# Interface mutations in a nanobody against a Caballeronia sensor kinase

The starting design was a 122-residue nanobody (VHH), modelled with all three CDR loops against a two-component regulator histidine sensor kinase from Caballeronia, of which the target sequence may be one domain. All structures and binding outcomes here were computed, and none was measured experimentally.

Target sequence: MMFLFVEDDENVAAAFAELAASLGHRADIARTGGEALQMAGQTRYDTVFMDIGLPDMDGRKLCEYIRCAGASNDACIVAVTGNQDFDAATSVQFDGCLRKPVTASQLTGTIDRC

Starting nanobody: QVQLQESGGGLVQPGGSLRLSCAASGFLFNFYYMSWVRQAPGEGREWVSDIRHRGKKTLYADSVKGRFTIARDNVKNTLYLLMDSLKSDDTAVYYCARSFWNPNFEPVFDYWGQGTQVTVSS

Modelled complex:
Amino acid sequence: MMFLFVEDDENVAAAFAELAASLGHRADIARTGGEALQMAGQTRYDTVFMDIGLPDMDGRKLCEYIRCAGASNDACIVAVTGNQDFDAATSVQFDGCLRKPVTASQLTGTIDRC
Amino acid sequence: QVQLQESGGGLVQPGGSLRLSCAASGFLFNFYYMSWVRQAPGEGREWVSDIRHRGKKTLYADSVKGRFTIARDNVKNTLYLLMDSLKSDDTAVYYCARSFWNPNFEPVFDYWGQGTQVTVSS
Repeated sequence: MMFLFVEDDENVAAAFAELAASLGHRADIARTGGEALQMAGQTRYDTVFMDIGLPDMDGRKLCEYIRCAGASNDACIVAVTGNQDFDAATSVQFDGCLRKPVTASQLTGTIDRC
Repeated sequence: QVQLQESGGGLVQPGGSLRLSCAASGFLFNFYYMSWVRQAPGEGREWVSDIRHRGKKTLYADSVKGRFTIARDNVKNTLYLLMDSLKSDDTAVYYCARSFWNPNFEPVFDYWGQGTQVTVSS
């Protein structure tokens, strides 16, 4: 499967990419919302994993833009957060959510739900 | 401003068929996957089916697989549930809902319709 991971922390993004590869999947990394929008517009991703707190935009806005148009407009979009306050009522624009750190079982479960 | 309005319920005999509709307004319907959820008398709500934003992937509860079909029309902003081979166990109020899944992979429903009654009796 083809994943896009939107994360401004290079170490977190690299760890995710290694986890995806170990499970036989490909992951591209975007470090900003603008970068993610460009990449998702040009490449069809099956799933986008997205930190809400991006440096340049609200992750919920990014979700709207990706769904509006482009190659990934049918992608499963998953919020990834370390914040216990993140809940369903504030995250309804996403298809689902995960807590950091993302584990192999969480990635597998996401694929099954998406 | 989000509104979900179900219709098409009614009384049918076992083995009969019904088509439920849910008219959606107040949000970009094609940006969300949608669910049908039902509640039988005296019971909790039971997830029935999901459909993805563009309608290309569908999921069903085991109790309805092969009998129910979920569909959507993103031009008319309408969600459907086609119910065939109805059984008395299918008697419930049926709700249209917007949904996502939480970190435990459980469905969570943020907006609901008013519901439409389906009654299957001989």

Numbering is sequential along each chain, not by an antibody scheme, and residues belong to the nanobody unless assigned to the target. In CDR3, Trp101 paired its backbone with target Asp95 and Cys97 and lay between the target's strands and last helix, with Pro103 and Phe105 extending the contact. CDR1 met target Arg67, Cys68, Gln93 and Asp95. CDR2 reached from target Asn73 and Asp74 to the target's C-terminus, where Asp50 formed a salt bridge with target Arg113. Each variant was compared with the parent sequence, meaning the best design up to that point.

## CDR3 and the flanking contacts

His53Asn + Trp101Tyr replaced a histidine hydrogen-bonded to target Arg67 and Asp95, and a tryptophan lying against target Val78, Asp95, Gly96, Leu98, Thr110 and Arg113. In the prediction, the variant looked like a worse binder than the parent sequence. It could not be placed reliably, so neither mutation could be singled out.

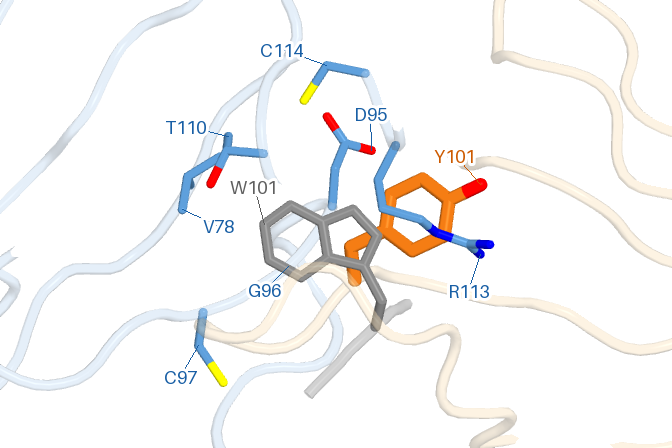
Trp101Tyr overlaid on the parent pose near target Val78, Asp95 and Thr110, with the old side chain gray, the new one orange and target residues blue. These views use one predicted model apiece and draw its polar contacts as dashes; the text goes by what most predictions agree on, which may be fewer bonds.

Phe100Arg + Trp101Leu changed the same tryptophan and its neighbor, which only grazed target Phe94, Asp95 and Gly96. Per the model, binding moved downward relative to the parent sequence. No dependable pose emerged, although losing two adjacent aromatic rings plausibly removed useful packing surface.

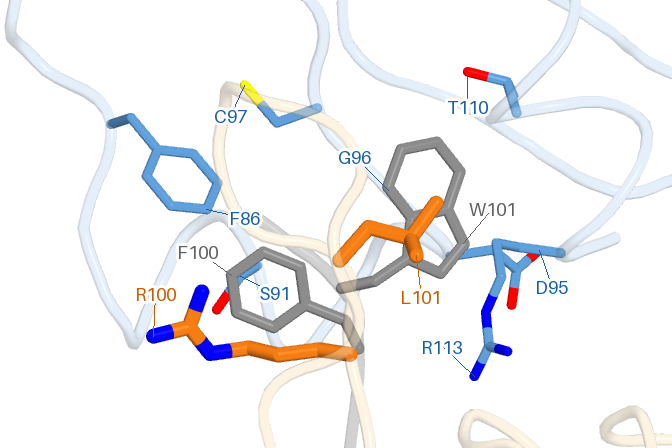
Phe100Arg + Trp101Leu, with target Phe86, Ser91, Asp95 and Arg113.

Phe31Asp + Tyr32Gln altered CDR1, where Phe31 rested on target Arg67 and Cys68, and Tyr32 on target Gln93. The pair was predicted to weaken the interaction. The new contacts were uncertain, but smaller polar side chains may have covered this surface less well than the rings.

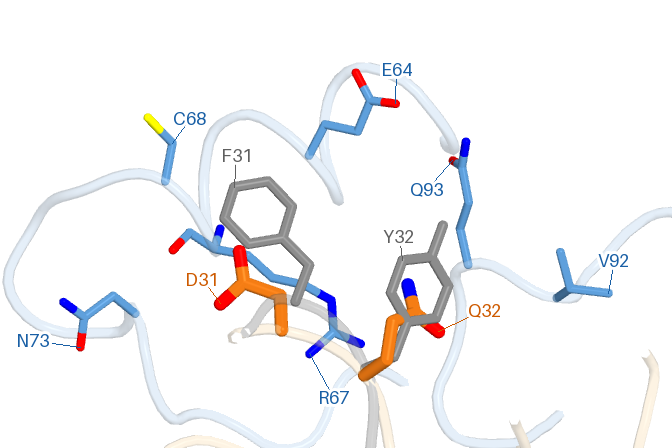
Phe31Asp + Tyr32Gln overlaid on the parent pose, with target Glu64, Arg67, Cys68 and Gln93.

Phe100Ile + Pro103His exchanged the lightly engaged phenylalanine and a proline that sat against target Cys97 and Arg99. The variant's modelled grip on the target loosened. Its placement was too doubtful for contacts to explain the result.

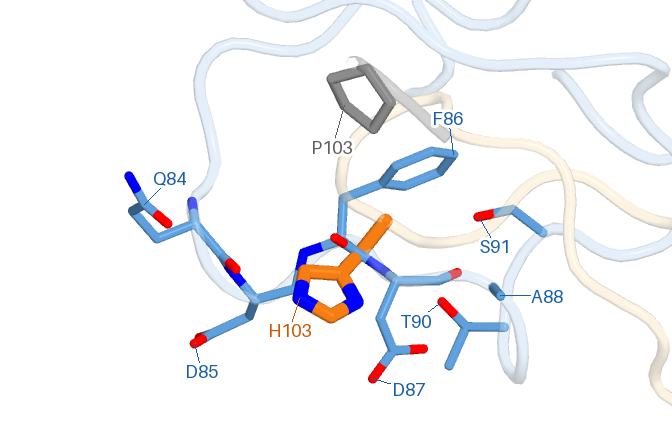
Pro103His overlaid on the parent pose, with target Phe86, Asp87 and Ser91.

Phe31Gly + Trp101Phe removed the ring beside target Arg67 and Cys68 and shrank the one between target Val78 and Thr110. This variant looked like a poorer predicted binder than the parent sequence. No trustworthy pose was obtained, and lost packing at either site could have been responsible.

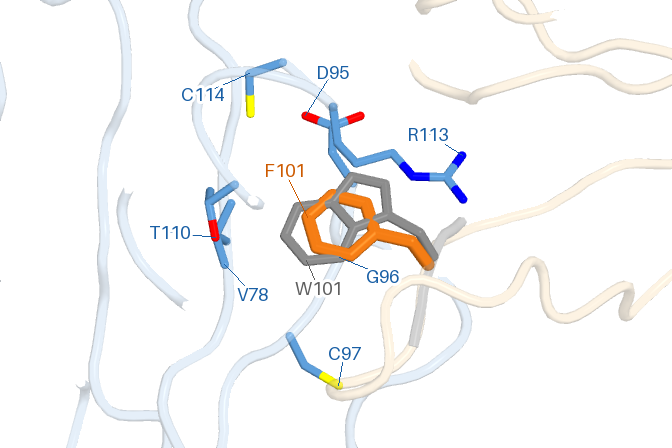
Trp101Phe, with target Val78, Gly96, Thr110 and Arg113.

## The CDR1 and CDR2 surface

Phe31Leu replaced the ring on target Arg67 and Cys68 with an aliphatic side chain. Computed binding moved neither clearly up nor down, and the parent sequence was retained. Leu31 touched target Glu64 and Arg67 and kept the backbone hydrogen bond to that arginine, while His53 lost its own. Position 31 apparently did not require an aromatic ring.

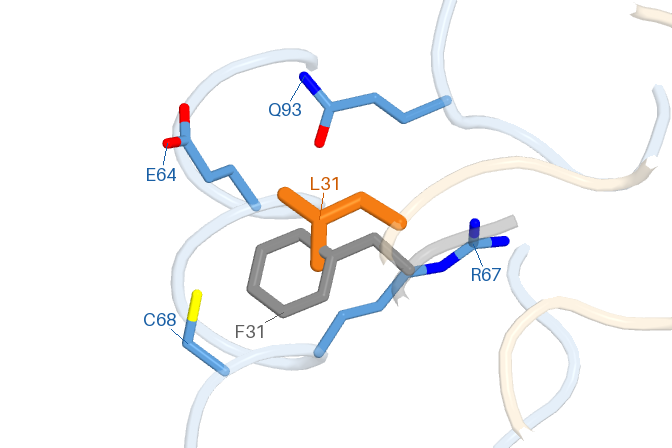
Phe31Leu, with target Glu64, Arg67 and Cys68.

Phe31His + Arg54Glu changed the same phenylalanine and an arginine lying on target Asn73 and Asp74. Together they strengthened the predicted interaction, and both were carried forward. His31 kept the packing and backbone bond with target Arg67, His53 lost its bond to that residue, and Glu54 made no stable contact. Lys56 gained a salt bridge to target Asp74, Lys57 a hydrogen bond to the backbone of target Asp112, and Leu59 contact with target Arg113. The benefit may have come from this resettling of CDR2, though neither mutation was isolated.

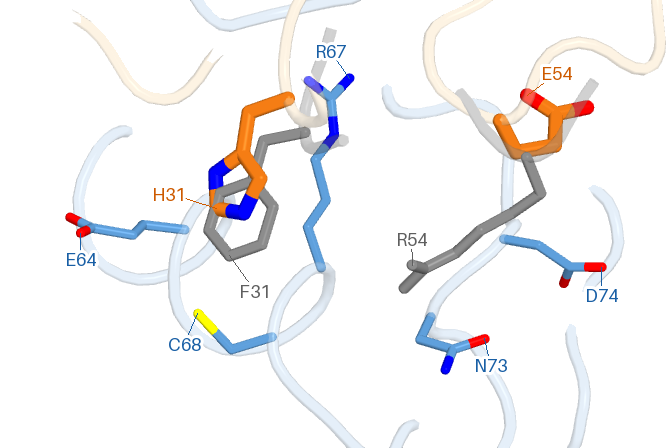
Phe31His + Arg54Glu, with target Arg67, Cys68, Asn73 and Asp74.

Glu54Leu then replaced the unengaged glutamate. The predicted grip tightened, and the variant became the parent sequence. Leu54 lay against target Asn73 and Asp74, while His53 gained a bond to the backbone of the former and packing on the latter. Lys57 lost its bond to target Asp112. Leucine probably covered this loop without bringing a negative charge near its aspartate.

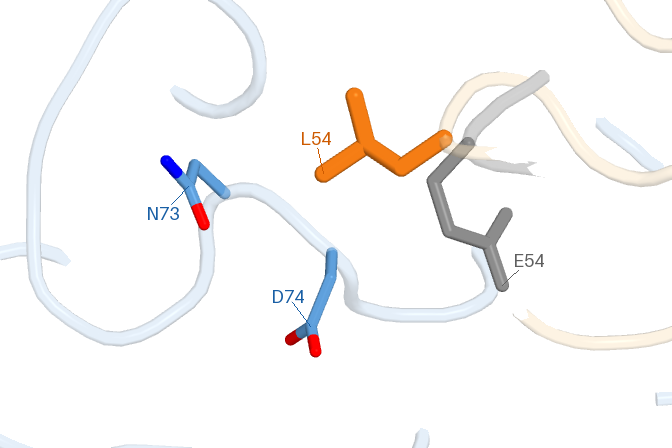
Glu54Leu, with target Asn73 and Asp74.

Tyr33Ala truncated a tyrosine that, in this parent, hydrogen-bonded to target Arg113. The variant looked like a better binder in the model and was kept. Ala33 only brushed target Asp95, and Phe100 lost contact with target Phe86. These losses did not explain the gain, although a smaller residue may have relieved crowding.

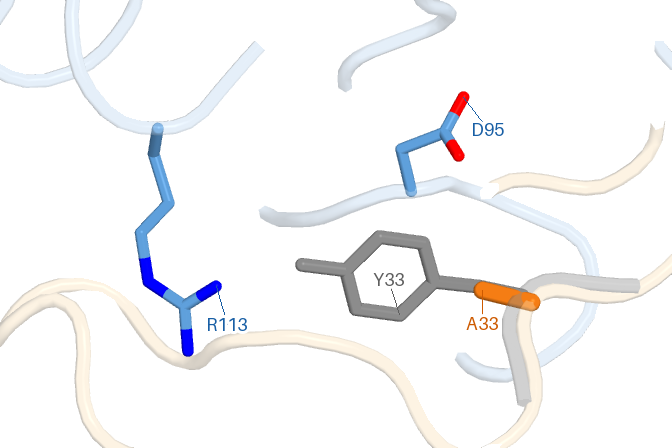
Tyr33Ala, with target Asp95 and Arg113.

## The target's strand edge and C-terminus

Trp101Phe, now made alone, altered the residue seated on the target stretch from Asp95 to Leu98 and on target Val78, Thr110 and Arg113. Per the model, binding moved downward. Phe101 kept the backbone pairing and reached target Cys114, but lost packing on target Cys97 and Leu98 and the side-chain hydrogen bond to the backbone of target Asp95. Both the breadth of the indole and its NH donor probably mattered.

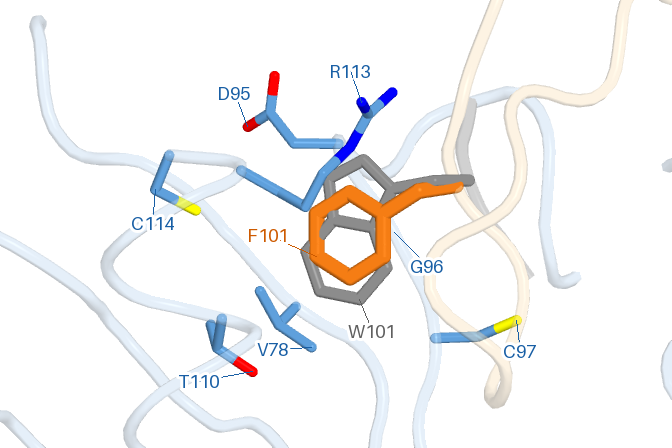
Trp101Phe, with target Val78, Asp95, Cys97 and Cys114.

Leu59Trp + Pro103Ser replaced a leucine touching target Arg113 and a proline against target Cys97, Leu98 and Arg99. The pair strengthened the computed interaction and entered the parent sequence. Trp59 covered target Arg113 and Cys114. Ser103 formed a backbone-to-backbone hydrogen bond with target Cys97 and also bonded to target Arg99. Arg52 took over from Lys56 in bridging to target Asp74 and bonded to the backbone of target Ala75, despite nearing the like charge of target Arg67. The larger ring, the backbone NH that proline lacks, or both could have helped.

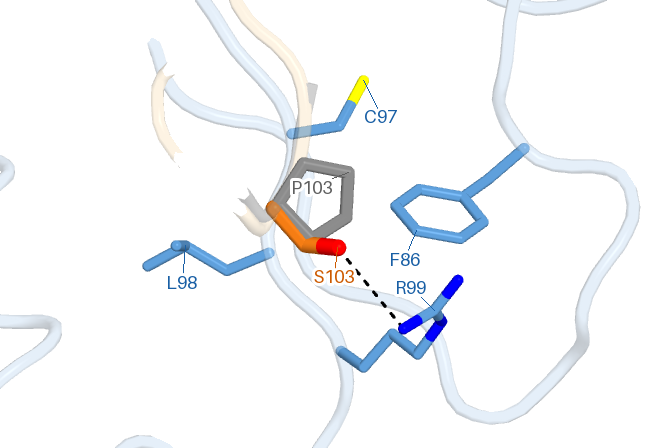
Pro103Ser, with target Cys97, Leu98 and Arg99.

Phe100Leu + Asn102Tyr changed both neighbors of Trp101. Phe100 by now rested on target Asp87, Ser91, Gly96 and Cys97, whereas Asn102 only skimmed target Asp87 and Cys97. The modelled grip loosened greatly. With no reliable pose, lost aromatic packing and crowding by tyrosine remained untested explanations.

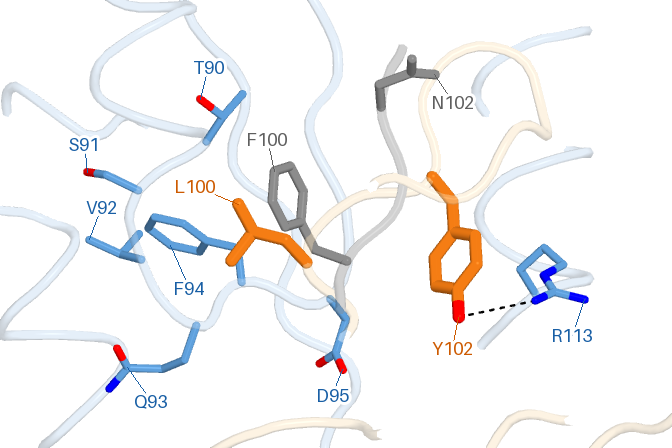
Phe100Leu + Asn102Tyr, with target Ser91, Phe94 and Asp95.

Arg52Asn + Trp59Tyr replaced an arginine salt-bridged to target Asp74 and Asp95, along with the tryptophan on target Arg113 and Cys114. The variant looked like a far worse predicted binder than the parent sequence. Asn52 held no persistent contact, and Tyr59 scarcely reached the tryptophan's two partners, suggesting that CDR2 had lost support at two sites.

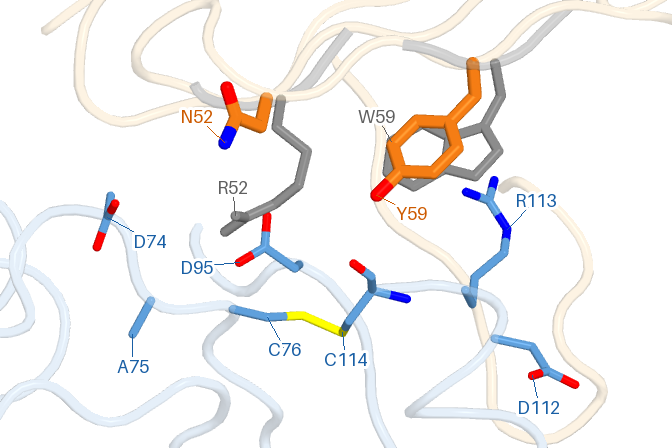
Arg52Asn + Trp59Tyr, with target Asp74, Asp95, Arg113 and Cys114.

Trp59Tyr + Asp110Asn combined the same ring change with mutation of a CDR3 aspartate in marginal contact with target Ser91. Predicted binding moved downward. Tyr59 again only grazed target Arg113 and Cys114, Lys57 stopped packing on that cysteine, and Asn110 had no stable partner. Reduced coverage of the target's C-terminus seemed a likely cause, although the lost charge could have contributed.

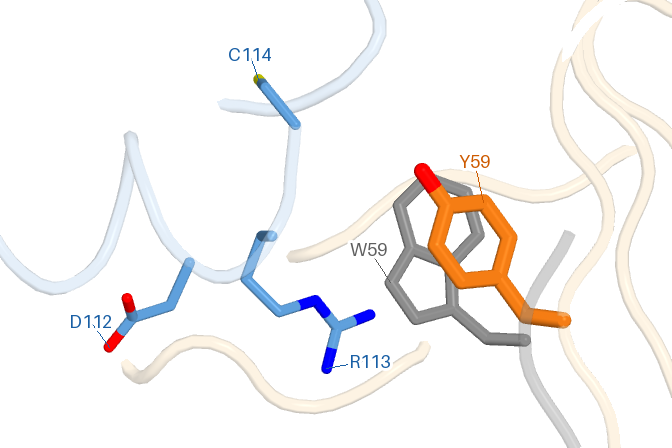
Trp59Tyr, with target Asp112, Arg113 and Cys114.

Tyr32Asn + Trp101Thr replaced the tyrosine on target Val92 and Gln93 and the tryptophan between the target's strands and helix. The pair sharply weakened the predicted interaction. The model gave no dependable placement, but threonine presumably could not fill the indole's space. The share due to Tyr32Asn was unknown.

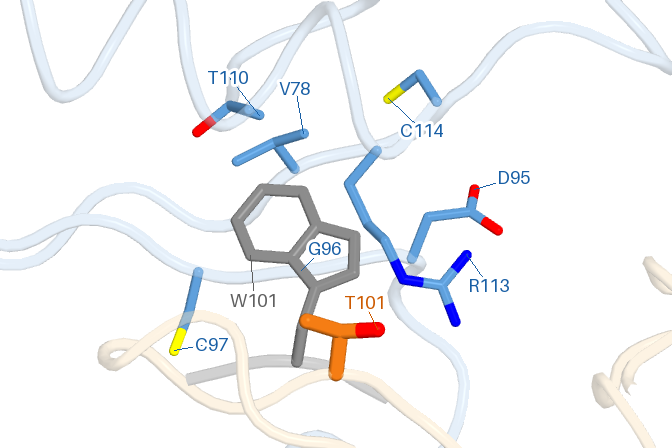
Trp101Thr, with target Val78, Asp95, Thr110 and Arg113.

## The CDR2 tip and the returning side of CDR3

Leu54Asn put a polar residue of similar size in place of the leucine on target Asn73 and Asp74. The computed grip loosened greatly. Asn54 hydrogen-bonded to target Asp74, and Lys56 packed and formed a salt bridge there. Arg52 lost its bridge to that aspartate and its bond to target Ala75, moving away from target Arg67 and bonding to the backbone of target Cys114. The new polar contacts apparently did not compensate for losing leucine's packing and the earlier Arg52 arrangement.

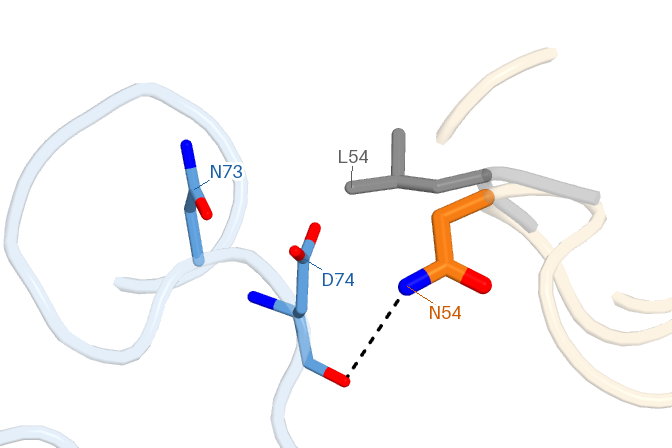
Leu54Asn, with target Asn73 and Asp74.

Ser103Gly + Pro107Ile changed the serine bonded to target Cys97 and Arg99 and a proline without lasting target contact. In the model, the variant looked like a much worse binder. Its pose was unresolved. Both mutations add backbone freedom, which may have disturbed the shape of CDR3.

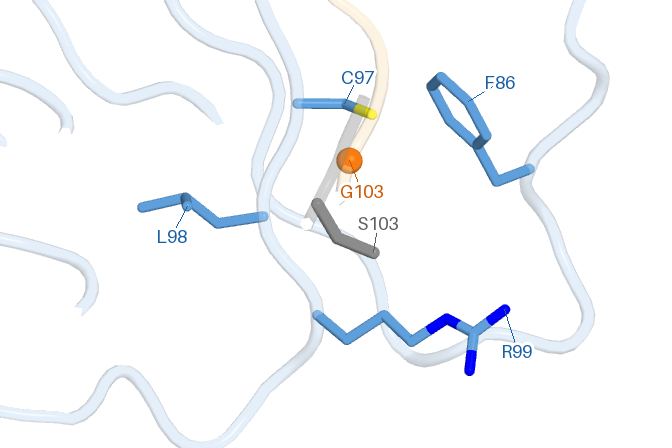
Ser103Gly, with target Cys97, Leu98 and Arg99.

Arg52Asn alone removed the arginine that bridged target Asp74 and Asp95, bonded to the target backbone at Asp74 and Ala75, and touched target Cys76. Per the model, binding moved downward. Asn52 found no steady partner, and Leu54 lost contact with target Asn73, although Lys56 regained its bridge to target Asp74. A short, neutral side chain probably could not span the two aspartates.

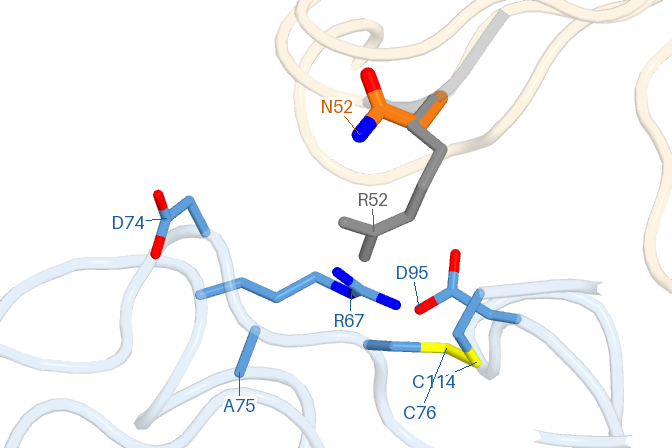
Arg52Asn, with target Arg67, Asp74, Ala75 and Asp95.

Leu54Ile + Pro107Glu replaced the leucine on target Asn73 and Asp74 and the unengaged CDR3 proline. The pair was predicted to weaken the interaction severely. Ile54 kept both of leucine's partners, Glu107 formed a salt bridge with target Arg113, and Arg98 reached target Val92. However, Arg52 lost both its salt bridges. That loss may have outweighed the gains, though it could not be traced to one mutation.

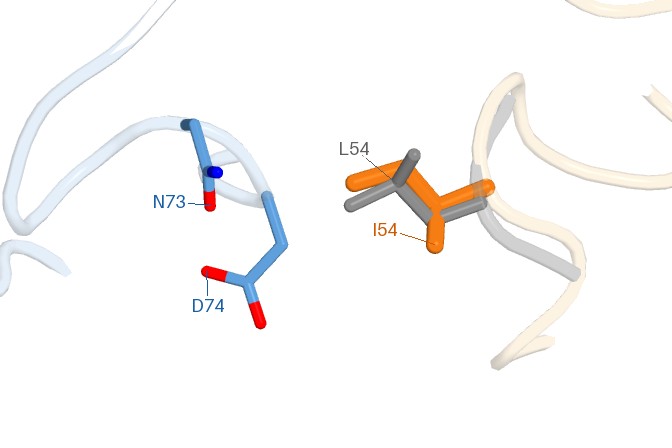
Leu54Ile, with target Asn73 and Asp74.

## The interface as a whole

The best design was the Leu59Trp + Pro103Ser variant, which carried Phe31His + Tyr33Ala + Arg54Leu + Leu59Trp + Pro103Ser relative to the start. It was predicted to bind far better than the starting design, with a confidently modelled interface.

Final nanobody: QVQLQESGGGLVQPGGSLRLSCAASGFLFNHYAMSWVRQAPGEGREWVSDIRHLGKKTWYADSVKGRFTIARDNVKNTLYLLMDSLKSDDTAVYYCARSFWNSNFEPVFDYWGQGTQVTVSS

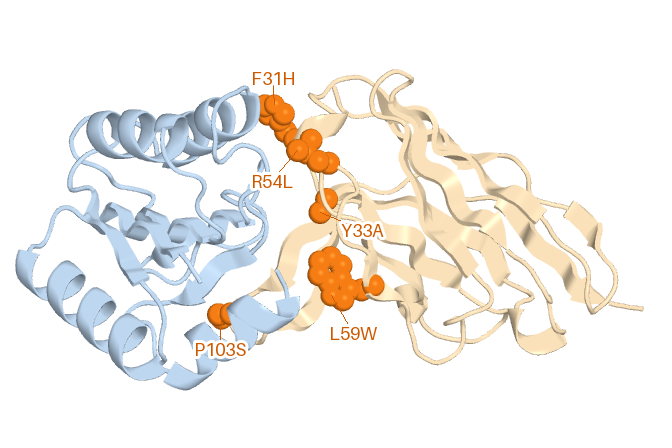
The final complex, with the target pale blue, the nanobody pale orange and side chains that differ from the start as orange spheres.

The predictions favored a CDR3 that paired its backbone with target Asp95 and Cys97 and placed tryptophan at position 101, where even phenylalanine fell short. In the best design, Phe100 and Phe105 added aromatic packing on either side, and Ser103 extended the hydrogen bonding. In CDR2, the predictions favored a long, positive side chain at 52 for target Asp74 and Asp95, and leucine at 54 over target Asn73 and Asp74. They probably also favored a broad ring at 59 against target Arg113 and Cys114, alongside the Asp50 salt bridge, although positions 59 and 103 were never varied alone. In CDR1, alanine was preferred to tyrosine at 33, while 31 accommodated phenylalanine, leucine or histidine.

The predictions argued against shrinking Trp101, removing Arg52, or placing asparagine or glutamate at 54 instead of leucine. Paired mutations also suggested caution at Tyr32, Phe100 and Pro107. An added hydrogen bond or salt bridge was not enough to improve predicted binding when the Arg52 network was disrupted along with it.